# Reading an antibody interface on a helix-turn-helix protein

A tryptophan sits on a helix of the target, a helix-turn-helix DNA binding domain protein, offering its broad ring among charged and polar neighbors. The binder is an antibody Fv whose heavy chain (HC) starts out resting against that ring, while its light chain (LC) meets a nearby lysine. Every structure and binding change here is a computer prediction, not a measurement.

Target sequence: MSNRYYEPYSTELAADYKVPVETVDDSIDSALTEAALEDGWNGIPDLSDKVWNRIGSDVENRVIAAAREVTEELVIA

Starting design: VH: EVQLVQSGAEVKKPGASVKVSCKASGYTIILYAFHWVRQAPGQGLEWIGYIFLLVGSTTYARKFQGRVTMTADTSTSTVYMELSSLRSEDTAVYYCARSGSGDFLAIAYWGQGTLVTVSS VL: DVQVTQSPSSLSASVGDRVTITCRSSQSIIDSDGQSSLSWYLHKPGKAPQLLIYEASRRASGVPDRFSGSGSGTDFTLTISSLQPEDFATYYCQQHYGGVYTFGQGTKVEIK

Residues are numbered sequentially along each chain, not by an antibody scheme. Binder residues carry the prefix HC or LC, and the rest belong to the target.

1. What does HC p.Ile30Tyr do in CDR-H1, where isoleucine rests against the target's Tyr9 and Leu13? Predicted binding is essentially unchanged, so the starting design stays. Tyrosine keeps both partners and reaches Glu12, but HC Leu54 loses its backbone hydrogen bond to Tyr5 and its contact with Ile55. The gain and losses may cancel.

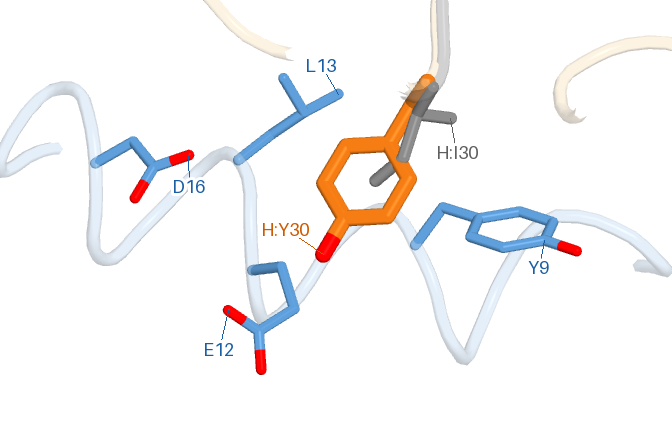
HC p.Ile30Tyr, with the old side chain in gray, the new one in orange, and target Tyr9, Glu12, Leu13 and Asp16 in blue. Only one of the repeated predictions is pictured each time, with dashes for its possible hydrogen bonds; only those that persist from model to model count as bonds in the text.

2. How does a positive charge fare in CDR-H2, where HC p.Val55Lys replaces a valine lying against the target's Trp52? This mutant scores above the start and becomes the best design so far. Lysine still touches the ring and adds a salt bridge to Asp49. Its hydrocarbon stem and charged tip probably let it serve both neighbors.

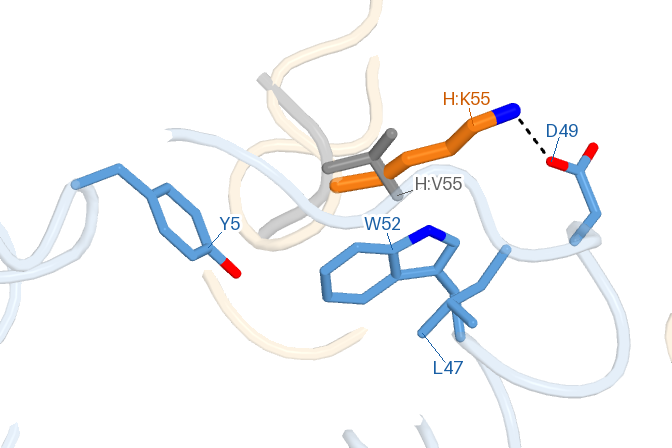
HC p.Val55Lys beside target Tyr5, Leu47, Asp49 and Trp52.

3. What follows when HC p.Thr28Ser removes a methyl group from a CDR-H1 residue touching Leu13 and Tyr17? Predicted binding is improved, and the change is kept. Serine lies against Asp16 and Tyr17, and HC Leu31 now reaches Tyr17 too. The smaller side chain may let the loop settle more comfortably.

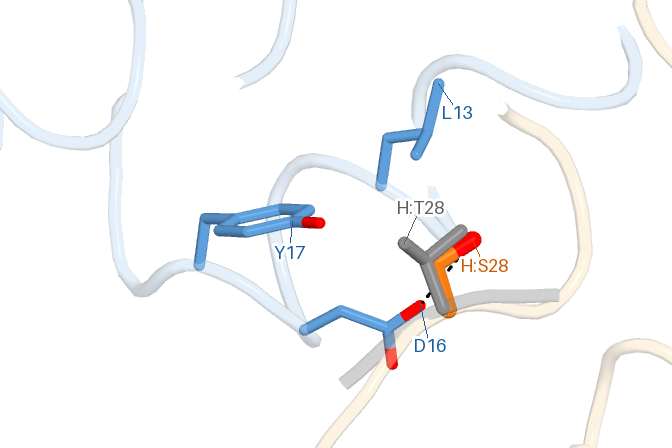
HC p.Thr28Ser with target Leu13, Asp16 and Tyr17.

4. What about HC p.Ile30Arg together with HC p.Ser101Asn? The isoleucine contacts Tyr9 and Leu13, while the CDR-H3 serine only grazes Asn53, Ser57 and Glu60. The pair scores far below the best design so far. No reliable pose emerges, so contacts cannot explain the drop. A charge on a hydrophobic patch is a plausible cause, but neither change is tested alone.

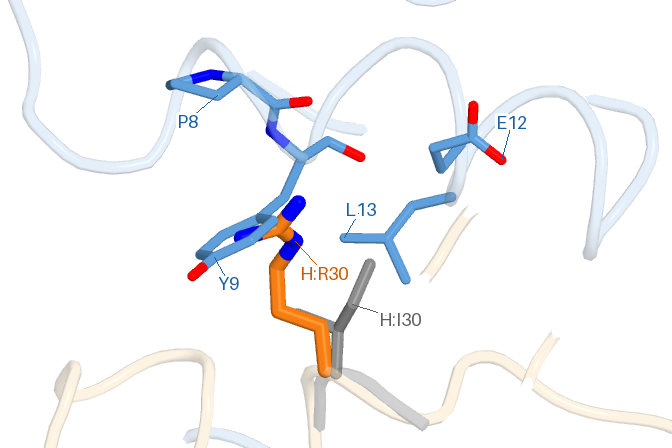
HC p.Ile30Arg, overlaid on the earlier design's pose, near target Pro8, Tyr9, Glu12 and Leu13.

5. What happens when LC p.Asp33Phe replaces a CDR-L1 aspartate that forms salt bridges with Lys50 and Arg54? The change is expected to reduce affinity sharply and is dropped. The mutant cannot be placed on the target with confidence. Phenylalanine has no charge to offer these basic residues, which likely accounts for the loss.

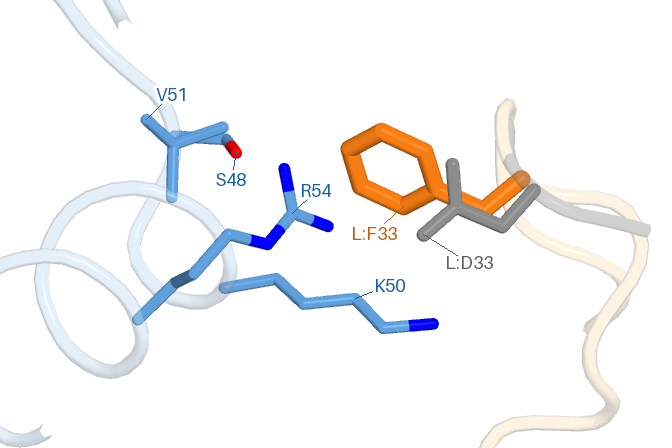
LC p.Asp33Phe, overlaid on the earlier design's pose, near target Ser48, Lys50, Val51 and Arg54.

6. How does HC p.Ser28Phe fare where serine meets Asp16 and Tyr17? The predicted effect is negative, so serine stays. The ring lies against Leu13 and Tyr17, but HC Ile30 loses Leu13 and HC Leu31 loses both. Despite gains elsewhere, including a backbone hydrogen bond from HC Ser75 to Glu12, the bulky residue seems to cost more by displacing its neighbors.

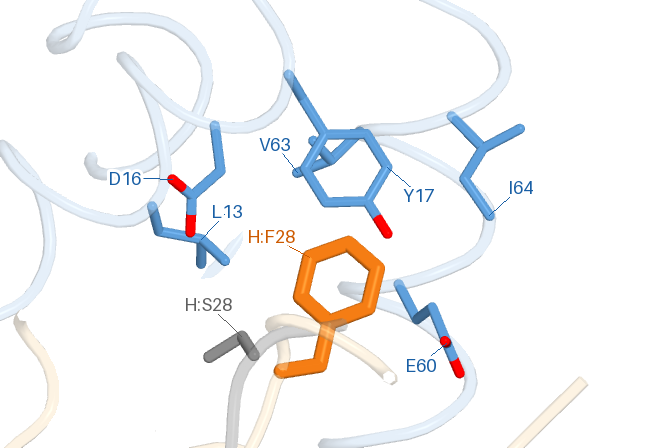
HC p.Ser28Phe among target residues including Leu13, Asp16 and Tyr17.

7. What comes of pairing HC p.Phe34Thr with HC p.Ser99Leu? The phenylalanine has no lasting target contact, and the CDR-H3 serine hydrogen-bonds to Asn53. The pair is expected to enhance affinity, and both changes carry forward. Threonine also makes no stable contact, and leucine only brushes Asn53. Elsewhere, HC Tyr32 trades packing for a hydrogen bond at Ser57, HC Leu54 shifts from Ile55 to Ile28, and HC Asp103 settles against Lys50. The benefit may be indirect, and neither change can claim it alone.

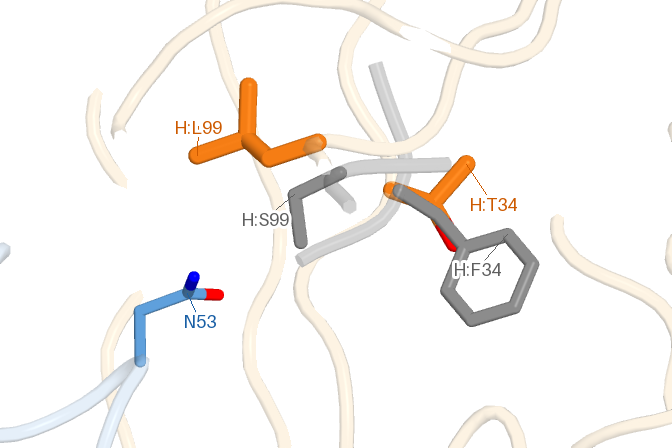
HC p.Ser99Leu and HC p.Phe34Thr with target Asn53.

8. What does HC p.Ile30Tyr do in this background, where isoleucine still touches Tyr9 and Leu13? Predicted binding is greatly reduced, and isoleucine stays. Tyrosine now contacts only Tyr9. HC Leu54 again loses its bond to Tyr5 and moves from Ile28 back to Ile55. Unlike in the first mutant, the Leu13 contact is gone too, which may explain why the same change fares so differently.

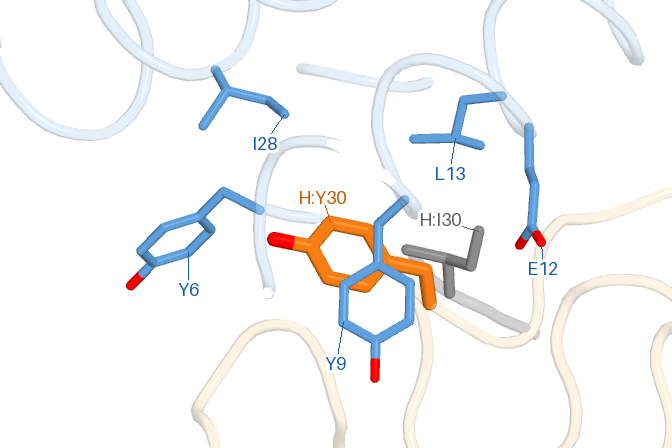
HC p.Ile30Tyr with target Tyr6, Tyr9, Glu12, Leu13 and Ile28.

9. Does the kind of positive charge matter when HC p.Lys55Arg replaces the lysine spanning Asp49 and Trp52? The mutant scores about level with the best design so far, and lysine remains. Arginine keeps both interactions and adds a hydrogen bond to the backbone of Leu47. A long, positive side chain appears to be what counts.

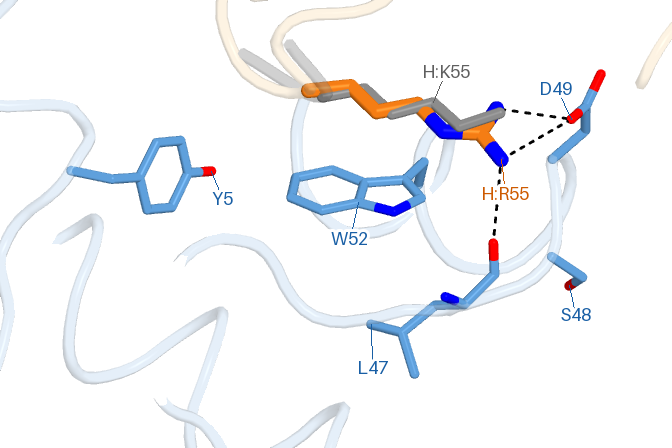
HC p.Lys55Arg near target residues including Leu47, Asp49 and Trp52.

10. What does LC p.Gln35Ser do at a CDR-L1 position that only just reaches Lys50? The predicted effect is neutral, and the change is not kept. Serine does hydrogen-bond to Lys50, but that lysine already has acidic partners, so another polar contact may add little.

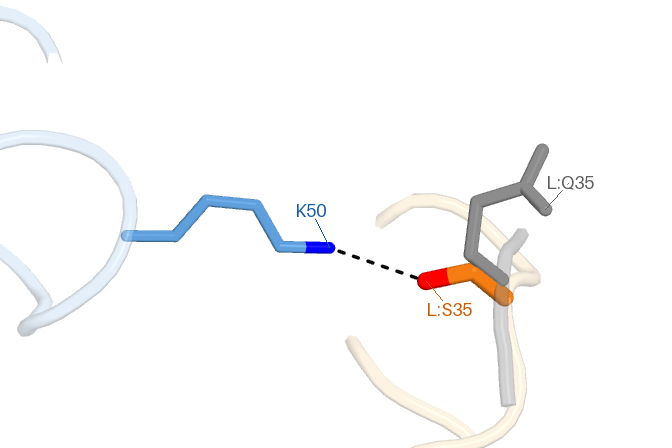
LC p.Gln35Ser beside target Lys50.

11. How does HC p.Gly102Arg affect CDR-H3, where the glycine backbone hydrogen-bonds to Asn53, Ser57 and the backbone of Arg54? Predicted binding is about the same, so glycine stays. Arginine keeps the bonds to Asn53 and Ser57 and leans on Arg54 and Ser57. That packing may offset losing the bond to Arg54 and bringing like charges together.

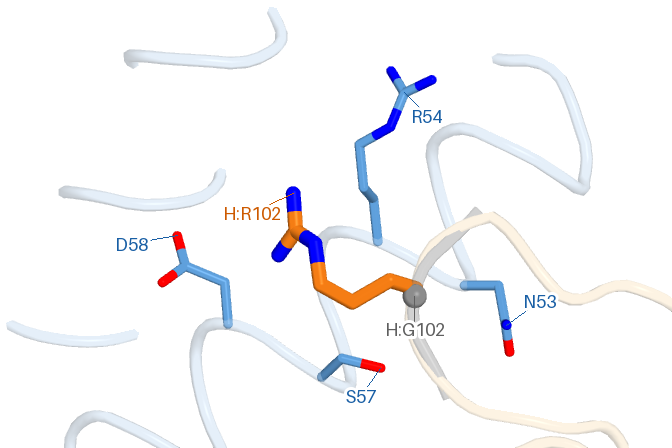
HC p.Gly102Arg with target Asn53, Arg54, Ser57 and Asp58.

12. What if HC p.Gly56Arg comes with HC p.Leu105Val? The CDR-H2 glycine skims Ile44, while the CDR-H3 leucine lies across Asp49, Lys50 and Asn53. Together they are expected neither to help nor to hurt, and neither is kept. Arginine contacts Tyr5 and Ile44 and hydrogen-bonds to the Tyr5 backbone, while valine retains only Lys50. A gain in one loop may mask a loss in the other.

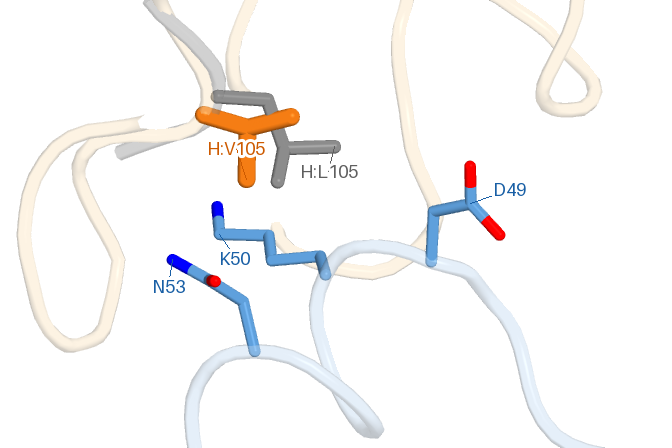
HC p.Leu105Val with target Asp49, Lys50 and Asn53.

13. How do HC p.Leu31Val and HC p.Ser101Asn fare together? The CDR-H1 leucine touches Leu13, Gly56, Val59 and Glu60, and the serine lightly brushes Asn53 and Ser57. This mutant scores below the best design so far and is set aside. Valine no longer reaches Glu60, while asparagine stays as peripheral as serine. The shortened side chain is the likelier cause, though the pairing leaves that open.

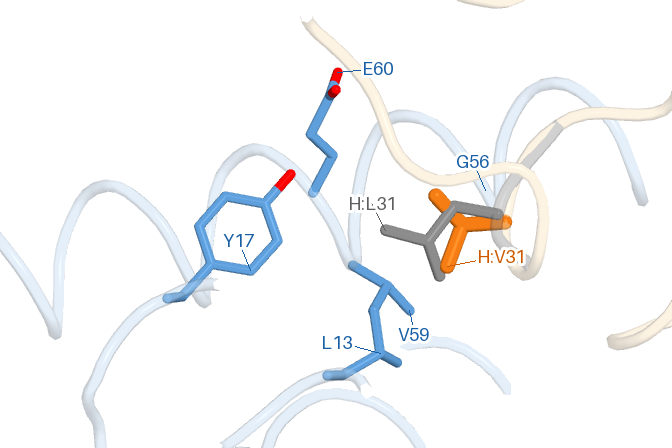
HC p.Leu31Val among target Leu13, Tyr17, Gly56, Val59 and Glu60.

14. What results from HC p.Tyr32His plus HC p.Gly102Val? The tyrosine hydrogen-bonds to Ser57 and Glu60, and the glycine backbone to Asn53, Arg54 and Ser57. Predicted binding is reduced, and both changes are dropped. Histidine holds Glu60 but loses Ser57, and valine touches Arg54 and Ser57 without any of glycine's bonds. The bonds from HC Gly100 to Asn53 and LC Tyr101 to Asp49 also vanish. The thinner polar network probably matters, but the blame cannot be divided.

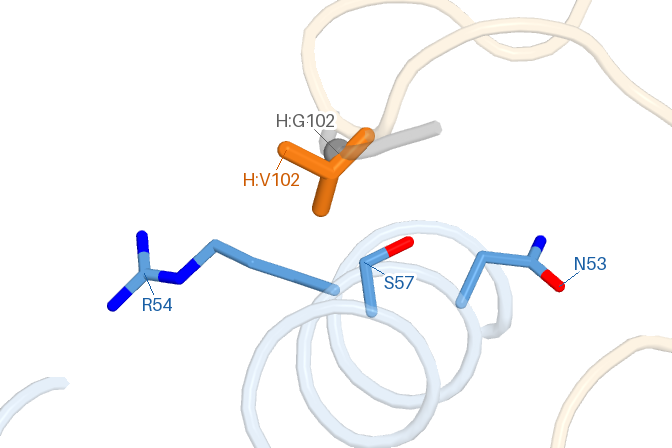
HC p.Gly102Val beside target Asn53, Arg54 and Ser57.

15. What does a polar side chain bring when HC p.Leu99Gln replaces the leucine grazing Asn53? The change is expected to hurt, so leucine remains. Glutamine presses against Asn53 and hydrogen-bonds to it, yet HC Leu54 loses Ile28 and LC Tyr101 loses its bond to Asp49. Serine also bonded to Asn53 from here, so this position may matter more for shaping the loops than for direct contact.

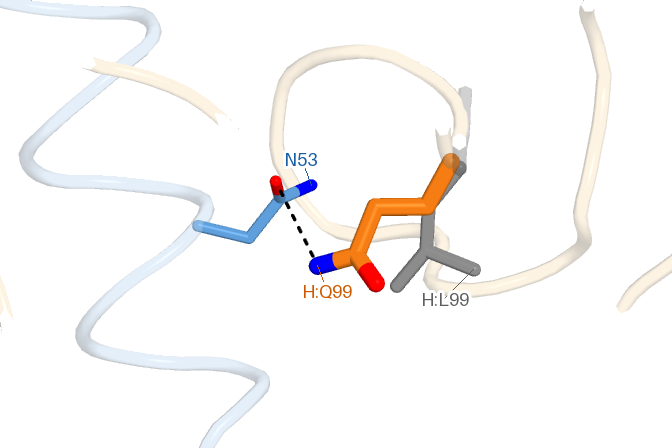
HC p.Leu99Gln next to target Asn53.

16. Does branching matter when HC p.Leu31Ile swaps in an isomer of the leucine touching Leu13, Gly56, Val59 and Glu60? The predicted effect is strongly negative, and leucine stays. Isoleucine loses only Gly56, which hardly explains so large a drop. Like valine, it branches next to the backbone, a shape that may fit poorly against this helix.

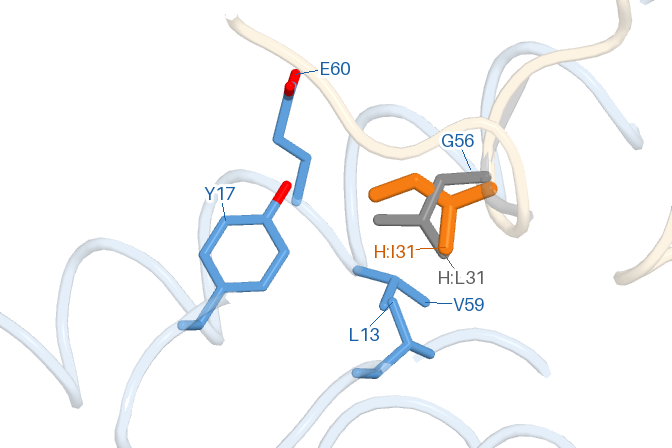
HC p.Leu31Ile among target Leu13, Tyr17, Gly56, Val59 and Glu60.

17. What happens when HC p.Phe104Val removes the ring from a CDR-H3 residue in marginal contact with Asn53? Predicted binding is effectively unchanged, and phenylalanine stays. Valine is just as marginal, suggesting that the ring contributes little to the interface.

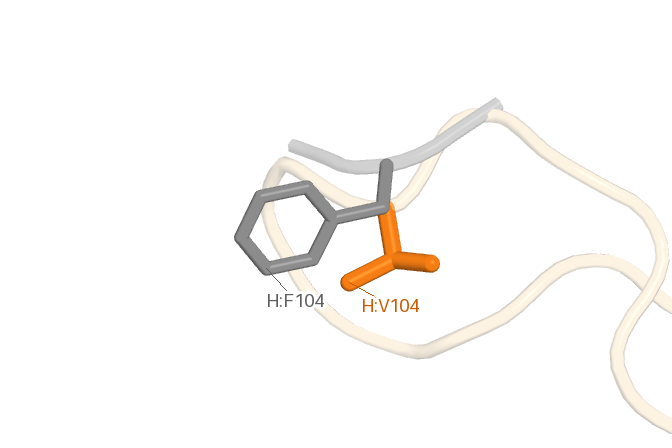
A close-up of HC p.Phe104Val, with no target residue near enough to draw.

18. And what if HC p.Phe104Tyr adds a hydroxyl to that same residue at the edge of Asn53? The mutant scores on a par with the best design so far and is not adopted. Its backbone hydrogen-bonds to Asn53, while HC Leu99 gains contact with Asn53 and HC Asp103 with Arg54. These additions bring no clear predicted benefit, and the position appears tolerant.

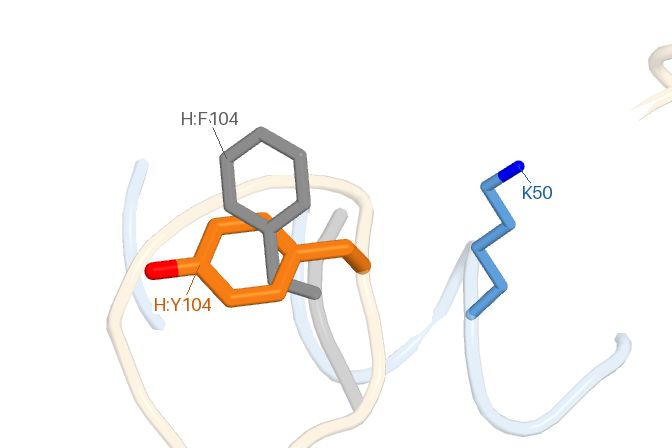
HC p.Phe104Tyr with target Lys50.

The best design overall is mutant 7, which carries HC p.Thr28Ser, p.Phe34Thr, p.Val55Lys and p.Ser99Leu. It scores far above the start, and its interface is predicted with confidence.

Final design: VH: EVQLVQSGAEVKKPGASVKVSCKASGYSIILYATHWVRQAPGQGLEWIGYIFLLKGSTTYARKFQGRVTMTADTSTSTVYMELSSLRSEDTAVYYCARLGSGDFLAIAYWGQGTLVTVSS VL: DVQVTQSPSSLSASVGDRVTITCRSSQSIIDSDGQSSLSWYLHKPGKAPQLLIYEASRRASGVPDRFSGSGSGTDFTLTISSLQPEDFATYYCQQHYGGVYTFGQGTKVEIK

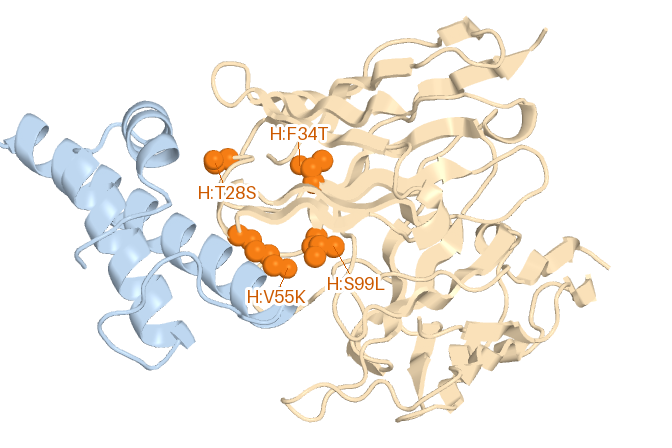
The whole final complex, with the target in pale blue, the binder in pale orange and side chains that differ from the start as orange spheres.

What does this target want from a binder? Around its Tyr9, Leu13, Tyr17 and Val59, the predictions favor a closely fitted CDR-H1, with a small residue at HC 28, isoleucine at HC 30 and leucine at HC 31. At Trp52, they favor hydrophobic cover from HC Phe52 and HC Leu54, plus a lysine or arginine at HC 55 that also reaches Asp49.

Along the polar part of the site, the favored design bonds to Asn53 through the backbones of HC Gly100 and HC Gly102, and to Ser57 and Glu60 through HC Tyr32. It meets the basic pair Lys50 and Arg54 with LC Asp31, LC Asp33 and HC Asp103. Leucine at HC 99, alongside threonine at HC 34, is preferred despite making little direct contact.

The predictions argue against a bulky ring at HC 28 or HC 30, branching next to the backbone at HC 31, and replacing the acid at LC 33 with a hydrophobic ring. They also give little reward for an extra hydrogen bond alone, especially when neighboring contacts are lost in making it.